Engineer: The target is the bacterial endoribonuclease HigB.

Target sequence: MTIKSFASKKIKKFFETGQRGKISPQHARKLSHILDHIDAANDLIDVNFPGSNFHKLKGKLKDFYSIHVSGNWVVIFRFKNGNAYDIDYLDYH

Starting minibinder sequence: SAEAELAALLERMMRELADSPEARARFLEAFFGEHPEVAARFGRPIEELVEKEQFTRMLGRLRRNADEYAPYLGAIRRIFEEVRQ

Structure prediction before any mutation:
């Protein structure tokens, strides 16, 4: 499993270059670990780690999975053909 | 700090090794040869990591975890200087 695309240019830059940019310092470490976990996973089940609250979203985001970062902030992504797509990082209620 | 020096070094490596798959390969072979425990953390063959996008992701991961990789600063700096020549 590898990350094939990002919906967020900010997260893409952070993942690929290590430049935090405008990402919260409080979230950056956990966000980094989550992204590496997704990019290194053997399959979707491996993304579900303790504290992740890993689950599939409903409604308008029904094609997305969610991983908790901190507070209301989550990483979301699509899973298809064994890979992760459209990685985004957002405040989700 | 060692973390700040590592981050600056990794930025230089991203720019200076971007157009040389040979230099990227030499770096990976030397660094992973000296530090197989680091190689194990990436879990990808050198042939894959030589590719520009994968190499960039590797350097990005080192930078995002600079506290963890600060002890490797001396080795990374020395090997980078060897391969850029």
């Amino acid at each position: 499993m590898t990350i094939k695309s990002f919906a967020s240019k900010k997260i893409k830059k952070f993942f690929e270059t290590g430049q935090r940019g405008k990402i919260s310092p409080q979230h950056a470490r956990k966000l980094s670990h989550i992204l590496d976990h997704i990019d290194a996973a053997n399959d979707l089940i491996d993304v579900n780690f303790p504290g992740s609250n890993f689950h599939k979203l409903k409604g308008k985001l029904k094609d997305f999975y969610s991983i908790h970062v901190s507070g209301n902030w989550v990483v979301i992504f699509r899973f298809k053909n064994g890979n992760a797509y459209d990685i985004d990082y957002l405040d989700y209620h | 700090s060692a973390e700040a020096e590592l981050a600056a070094l990794l930025e230089r490596m991203m720019r200076e090794l971007a157009d040389s798959p040979e230099a990227r390969a030499r770096f990976l072979e030397a660094f992973f040869g000296e530090h197989p425990e680091v190689a194990a953390r990436f879990g990808r063959p050198i042939e894959e990591l030589v590719e520009k996008e994968q190499f960039t992701r590797m350097l990005g991961r080192l930078r995002r975890n600079a506290d963890e990789y600060a002890p490797y600063l001396g080795a990374i700096r020395r090997i980078f200087e060897e391969v850029r020549q």

Analyst: Every structure and binding effect here is a computer prediction rather than a measurement.

Engineer: Give me a call on the binder replacements R64H/N65H: keep, cut, or indifferent?

Analyst: Cut; predicted binding worsens sharply, so the starting sequence remains the working design. Binder Arg64 lies against target Phe14, Phe15 and Gly18, hydrogen-bonds to Ser32 and the Phe15 backbone, and forms a salt bridge with Asp36. Binder Asn65 only grazes the target. With both histidines, no reliable bound arrangement emerges. Losing arginine's reach and charge is a plausible cause, but the two replacements cannot be separated here.

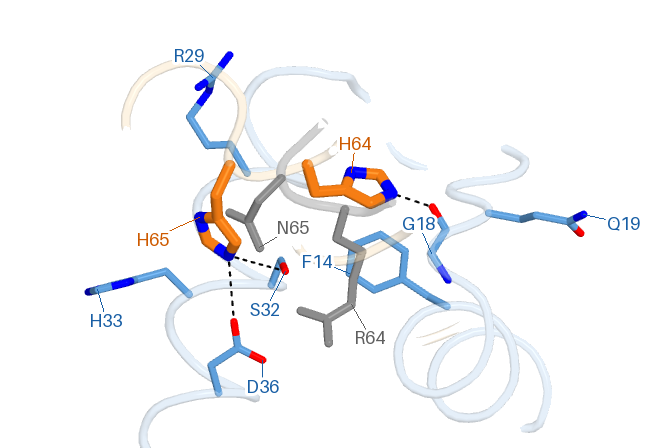
R64H/N65H is shown with old side chains in gray, new ones in orange, and target residues, including Phe14, Ser32 and Asp36, in blue. These views use one predicted model apiece and draw its polar contacts as dashes; the text counts only contacts that most of the models share.

Engineer: Tell me whether the M14R/R63N variant gains or loses affinity for the target.

Analyst: It gains predicted affinity and becomes the working design. In binder helix 5, Arg63 rests against target Gly18 and Gln19. The shorter Asn63 keeps the Gly18 contact and hydrogen-bonds to the target's Thr17 backbone, a natural partner for an amide. In binder helix 1, Met14 leans on that same threonine, while Arg14 hardly reaches it. This round alone cannot divide the credit.

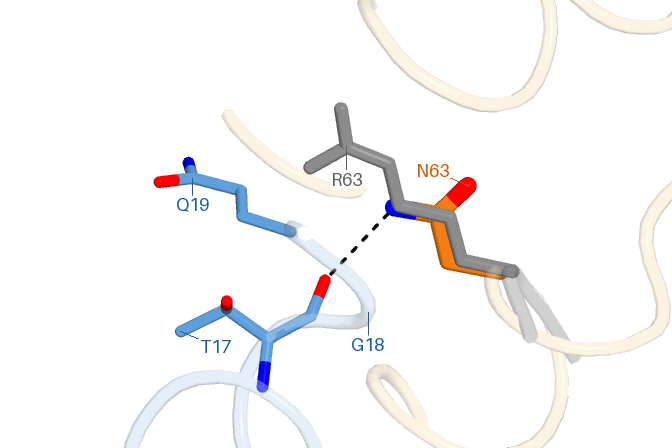
R63N is shown with target Thr17, Gly18 and Gln19.

Engineer: Is R44K/N65Y an upgrade?

Analyst: Yes, a predicted upgrade, and both loop replacements carry forward. Binder Lys44 keeps arginine's salt bridge to target Asp39 but loses the hydrogen bond to its backbone. Where binder Asn65 only brushes target Asp36, Tyr65 lies along Arg29, Ser32 and His33 and hydrogen-bonds to Ser32, His33 and Asp36. A broad ring with a polar tip seems suited to this target helix, though the gain belongs to the pair.

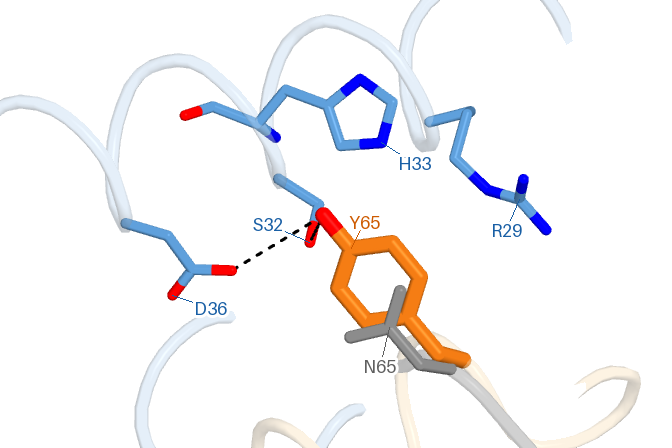
N65Y is shown with target Arg29, Ser32, His33 and Asp36.

Engineer: Give me a call on N63R: keep, cut, or indifferent?

Analyst: Cut; modelled binding worsens. Restoring the binder's arginine recovers contact with target Gln19 but gives up the hydrogen bond to the Thr17 backbone. This isolates position 63 and suggests that a short, well-placed amide is worth more there than extra reach.

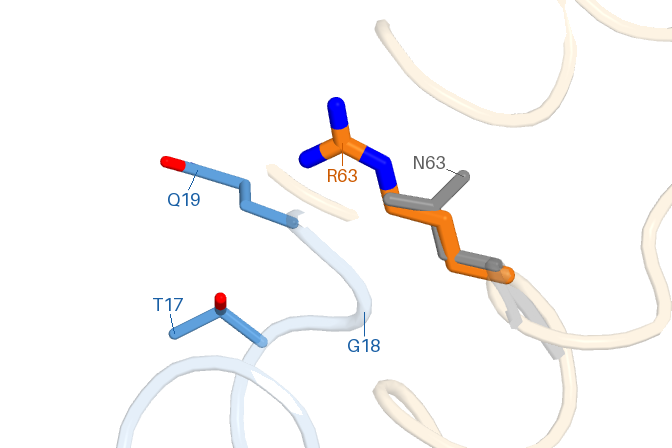
N63R is shown with target Thr17, Gly18 and Gln19.

Engineer: Does the R57H variant gain or lose affinity?

Analyst: It gains computed affinity, and His57 joins the working design. In binder helix 5, Arg57 hydrogen-bonds to target Thr2 and the Ile3 backbone, touches Phe15 and forms a salt bridge with Asp39. His57 instead nestles against Ile3, Phe15 and Asp39, hydrogen-bonding to the last. Its compact ring may better fit this mix of hydrophobic and polar surface.

Elsewhere, binder Lys44 gains contact with target Ala40 and a hydrogen bond to the Asp39 backbone. Binder Glu53 pairs with target Lys4 and escapes the like charge of Glu16, while binder Tyr65 loses its bond to target Asp36.

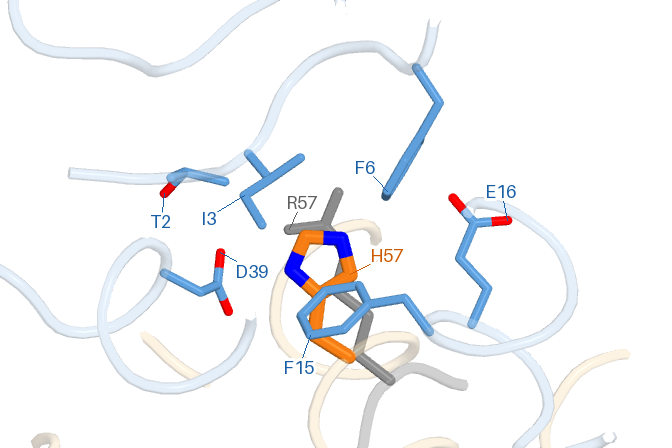
R57H is shown with target residues including Thr2, Ile3, Phe15 and Asp39.

Engineer: Is T56Q/Y65N an upgrade?

Analyst: No, a large predicted downgrade, so neither stays. Thr56, in binder helix 5, sits against target Glu16, which Gln56 scarcely meets. Binder Asn65 gives up tyrosine's packing and hydrogen bonds with target Ser32 and His33, and the salt bridge to target Lys4 also disappears. Some new contacts form elsewhere, apparently too little to compensate. Either replacement could be responsible.

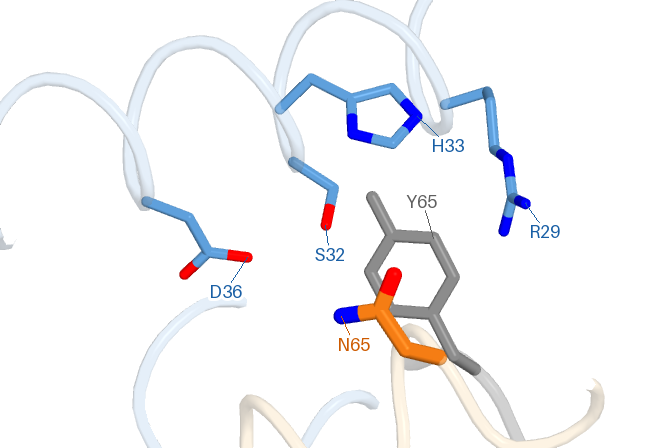
Y65N is shown with target Arg29, Ser32, His33 and Asp36.

Engineer: Now that the binder has His57, give me a call on N63R again.

Analyst: Cut; this time predicted binding worsens greatly. Binder Arg63 again trades the bond to the target's Thr17 backbone for contact with Gln19. Despite small additions elsewhere, binder Lys44, Glu53 and Gln54 lose interactions with target Ala40, Lys4 and Thr2, respectively. That wider disturbance may explain the heavier cost.

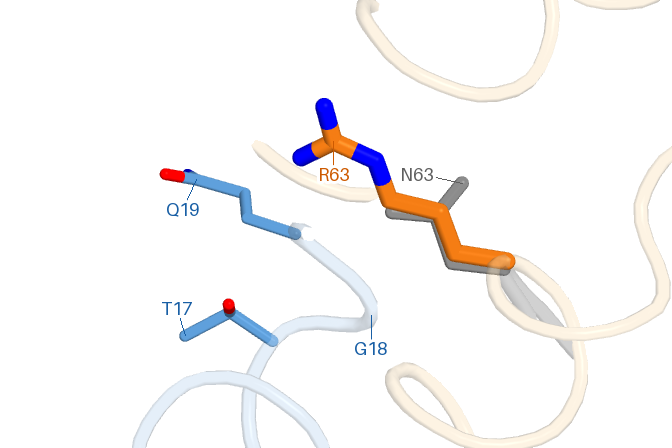
N63R is shown beside target Thr17, Gly18 and Gln19.

Engineer: Tell me whether E53I gains or loses affinity.

Analyst: It gains predicted affinity and enters the working design. Glu53, in binder helix 5, lies against target Lys4 and forms a salt bridge with it, whereas Ile53 only skims Thr2, Ile3 and Lys4. The contacts do not explain the gain. In general, though, an exposed salt bridge can be worth little, because both charges already interact well with water.

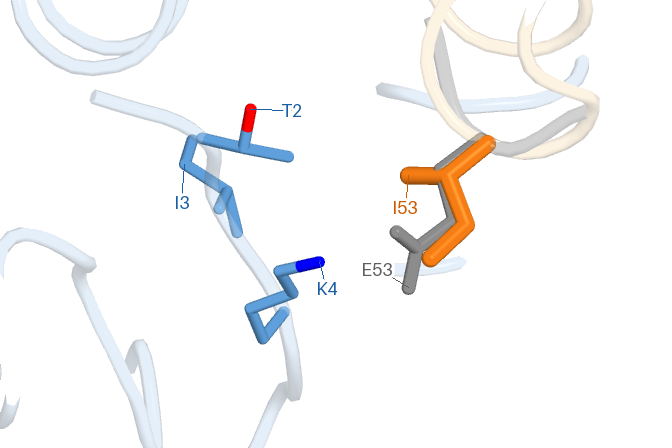
E53I is shown with target Thr2, Ile3 and Lys4.

Engineer: Is R64T an upgrade?

Analyst: No, a severe predicted downgrade, and Arg64 stays. With threonine at this helix 5 position, the binder has no dependable placement on the target. Threonine is short and uncharged, so it probably cannot cover target Phe14 and Phe15 while also reaching Ser32 and Asp36. Arginine supplies packing, hydrogen bonds and a complementary charge in one side chain.

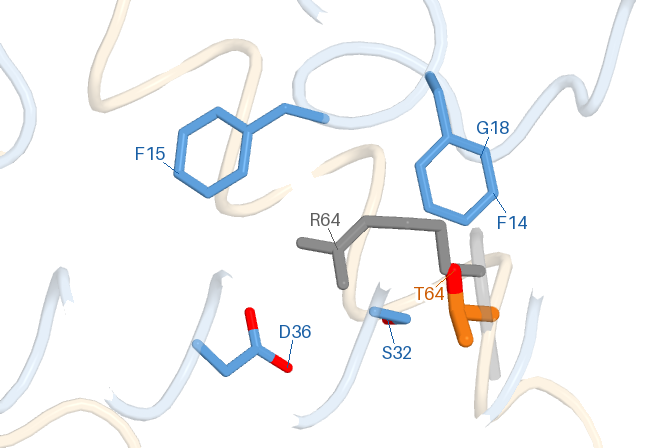
R64T is shown with target Phe14, Phe15, Gly18, Ser32 and Asp36.

Engineer: Your call on H57G: keep, cut, or indifferent?

Analyst: Cut; computed binding worsens. Without a side chain, binder Gly57 loses the fit against target Ile3 and the hydrogen bond to Asp39, and only grazes Phe15 and Glu16. Glycine also tends to destabilize helices, which could add to the cost.

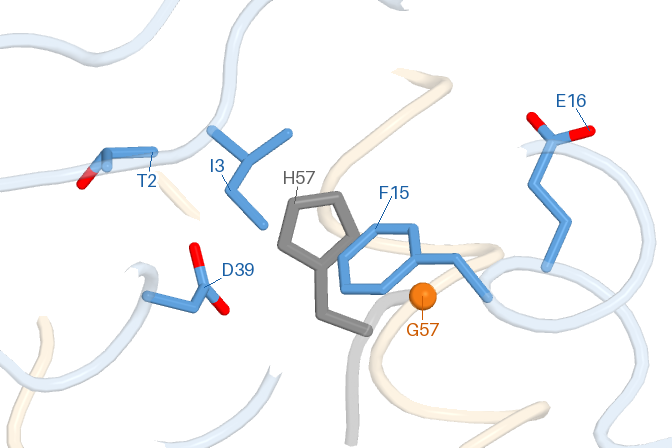
H57G is shown with target Thr2, Ile3, Phe15, Glu16 and Asp39.

Engineer: Does T56H gain or lose affinity for the target?

Analyst: It loses predicted affinity, so Thr56 remains. Binder His56 makes only glancing contact with target Glu16, where threonine sits snugly. The position may prefer a small, branched side chain, which would also fit the weak contact made by glutamine earlier.

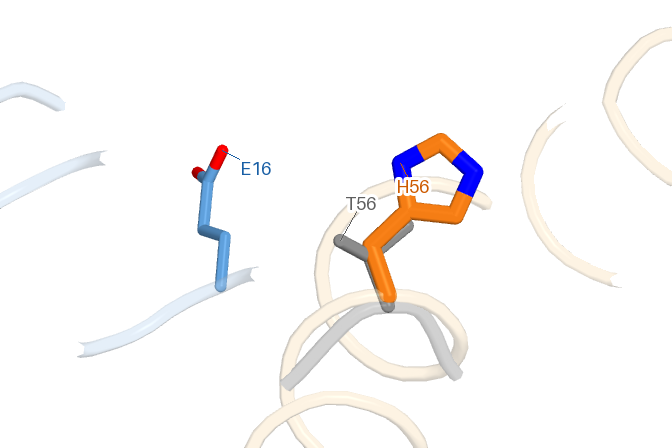
T56H is shown with target Glu16.

Engineer: Is H57D/N63Q an upgrade?

Analyst: No, a steep predicted downgrade, and both are dropped. No trustworthy complex emerges, so any explanation rests on the old contacts. Binder Asp57 would put a negative charge near target Asp39 and remove the ring against Ile3 and Phe15. Binder Gln63 may be too long to preserve the bond to the target's Thr17 backbone. Their separate effects are unknown.

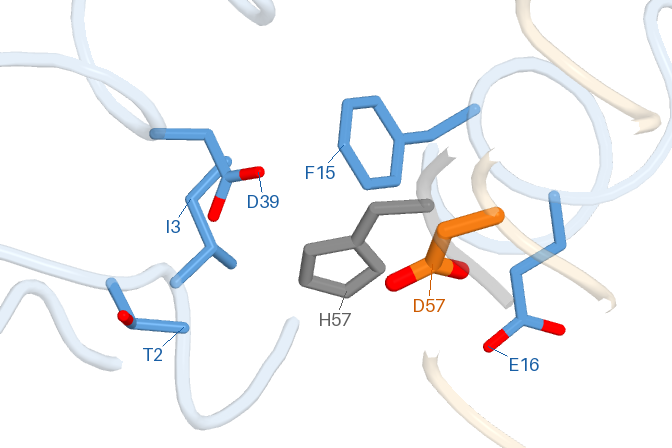
H57D is shown with target Thr2, Ile3, Phe15, Glu16 and Asp39.

Engineer: Give me a call on R14M: keep, cut, or indifferent?

Analyst: Cut; binding is expected to worsen. Both side chains at binder position 14 hardly meet target Glu16, and binder Asn63 even gains contact with target Thr17, so the contacts leave this unexplained. Longer-range attraction between the arginine and that glutamate is one possibility.

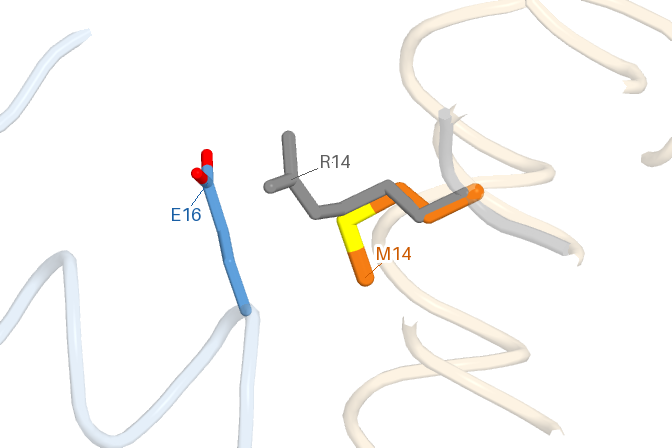
R14M is shown with target Glu16.

Engineer: Tell me whether the H57R variant gains or loses affinity.

Analyst: It loses a great deal of modelled affinity, so His57 stays. Binder Arg57 still touches target Ile3 and Phe15, bonds to the Ile3 backbone and forms a salt bridge with Asp39. However, binder Lys44 loses its hold on target Ala40 and the Asp39 backbone, and binder Gln54 loses its bond to target Thr2. The longer side chain seems to make its contacts at its neighbors' expense.

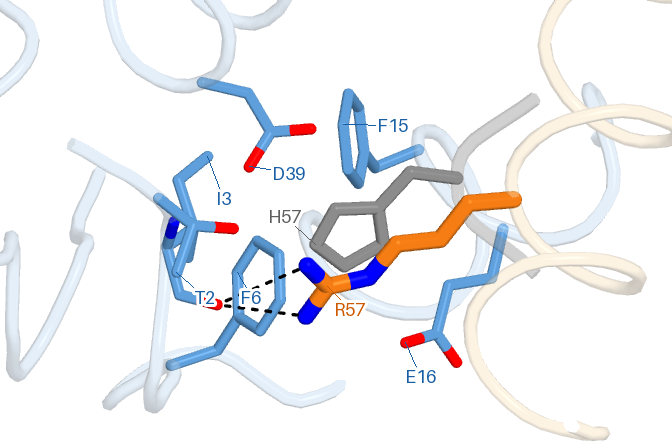
H57R is shown with target residues including Thr2, Ile3, Phe15 and Asp39.

Engineer: Is H57S an upgrade?

Analyst: No, a major predicted downgrade, and it is discarded. Binder Ser57 touches target Phe15 but no longer Ile3 or Asp39, and binder Gln54 loses its hydrogen bonds to target Thr2 and Asp39. Serine is probably too small to span this patch, although the contacts do not clearly explain why it costs more than glycine.

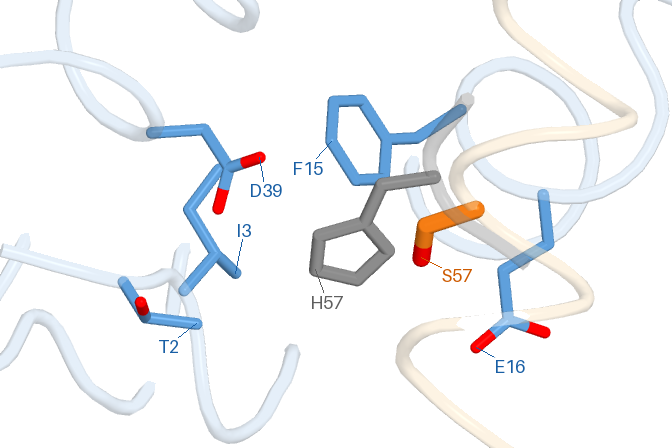
H57S is shown with target Thr2, Ile3, Phe15, Glu16 and Asp39.

Engineer: What is your call on R61K/Y65V?

Analyst: Cut; predicted binding worsens. In binder helix 5, Lys61 still lies against target Asp36 but lacks arginine's salt bridge, despite carrying the same charge. Binder Val65 makes no lasting contact, whereas tyrosine covers target Arg29 and hydrogen-bonds to Ser32. The salt bridge from binder Asp67 to target Arg29 goes too. Both replacements may contribute.

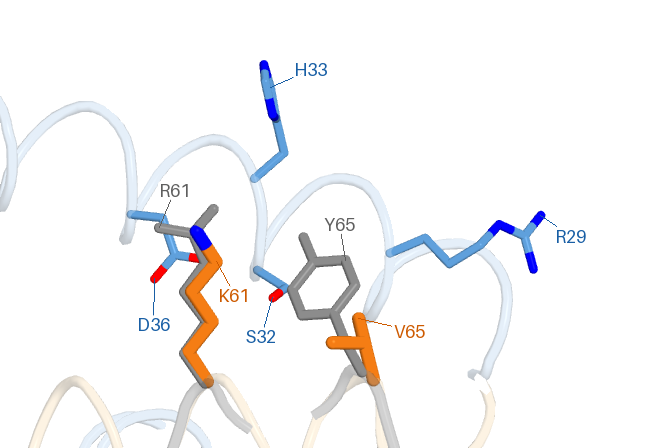
R61K/Y65V is shown with target Arg29, Ser32, His33 and Asp36.

Engineer: Does Q54D/Y65N gain or lose affinity?

Analyst: It loses computed affinity, leaving the working design unchanged. Gln54, in binder helix 5, hydrogen-bonds to target Thr2 and Asp39. Asp54 holds neither, perhaps because it is shorter and repelled by the target's aspartate. Binder Asn65 merely brushes target Ser32 and Asp36, and binder Asp67 again loses target Arg29. The loss cannot be assigned to one replacement.

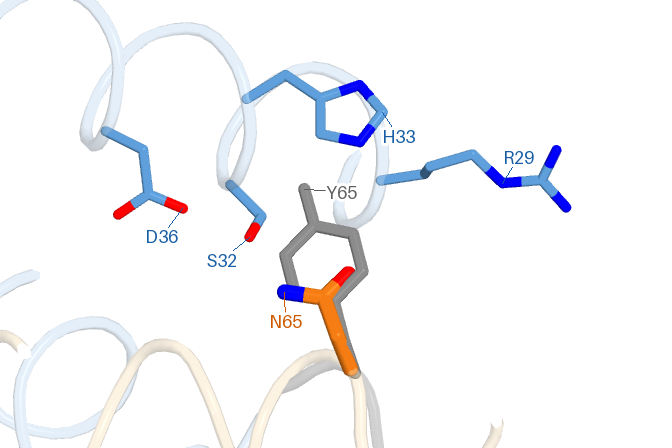
Y65N is shown beside target Arg29, Ser32, His33 and Asp36.

Engineer: Is I53N an upgrade?

Analyst: No, a predicted downgrade, so Ile53 stays. Binder Ile53 only skims target Thr2, Ile3 and Lys4, and Asn53 has no persistent contact, a difference that explains little. Since isoleucine outperforms both glutamate and asparagine, hydrophobic character may help here.

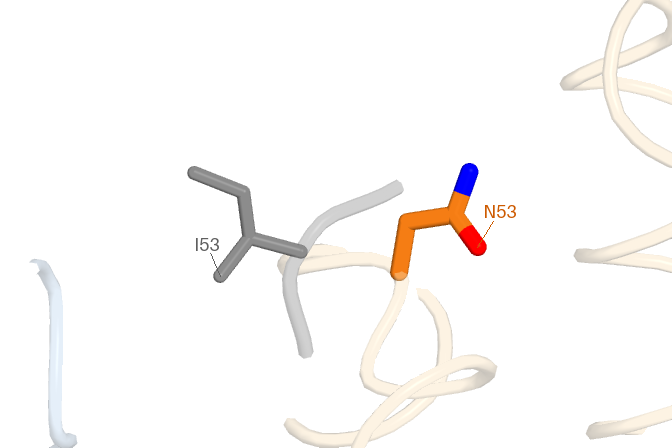
I53N is shown with the old binder laid onto the new pose and no target residue close enough to draw.

Engineer: Give me a call on T56D: keep, cut, or indifferent?

Analyst: Cut; modelled binding worsens sharply. Binder Asp56 all but loses threonine's contact with target Glu16, although binder Arg14 gains a hydrogen bond to that glutamate's backbone. Glutamine and histidine also loosen this contact, and aspartate probably adds repulsion between two negative charges.

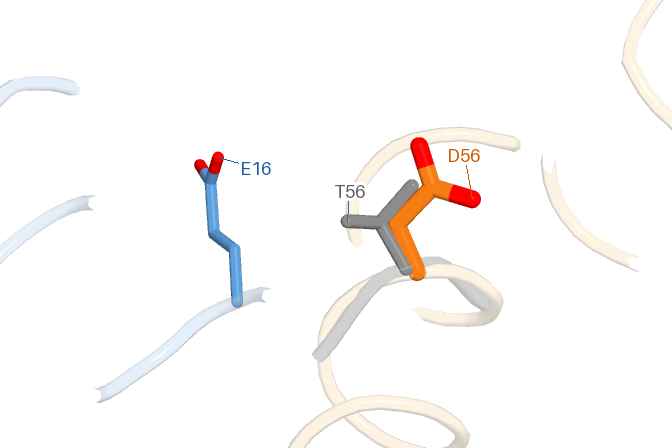
T56D is shown with target Glu16.

Engineer: Which design comes out best overall?

Analyst: The working design carrying M14R/R44K/E53I/R57H/R63N/N65Y. It is predicted to bind far better than the starting design, and its interface is modelled with confidence.

Final sequence: SAEAELAALLERMRRELADSPEARARFLEAFFGEHPEVAARFGKPIEELVEKIQFTHMLGRLNRYADEYAPYLGAIRRIFEEVRQ

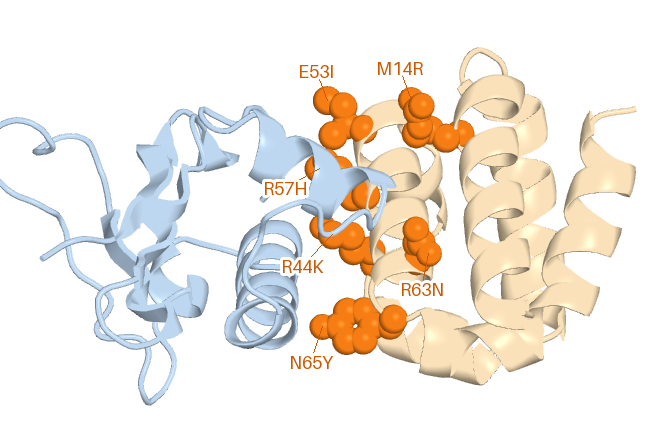
The whole final complex is shown with the target in pale blue, the binder in pale orange, and side chains that differ from the start as orange spheres.

Engineer: What does this target want from a binder?

Analyst: The predictions favor an interface built on binder helix 5. Arg64 supplies a long, positive side chain spanning target Phe14, Phe15, Ser32 and Asp36, and binder Arg61 shares that aspartate. Binder position 57 favors histidine's compact polar ring against target Ile3, Phe15 and Asp39. Position 63 favors asparagine's short amide at the target's Thr17 backbone, and position 56 a small, neutral threonine against target Glu16.

Around these, binder Tyr65 and Asp67 engage the target helix at Arg29, binder Gln54 links target Thr2 and Asp39, and binder Lys44 meets target Asp39 and Ala40. The evidence for binder positions 44, 54, 61 and 65 comes only from paired replacements, and for 67 only from contacts. The binder's Arg14 and Ile53 are favored despite scant contact.

The predictions argue against shortening binder position 64, lengthening 63, putting arginine or a tiny residue at 57, or placing acidic side chains beside target Glu16 and probably Asp39. They favor side chains that fit while preserving their neighbors' contacts, even at the price of a salt bridge.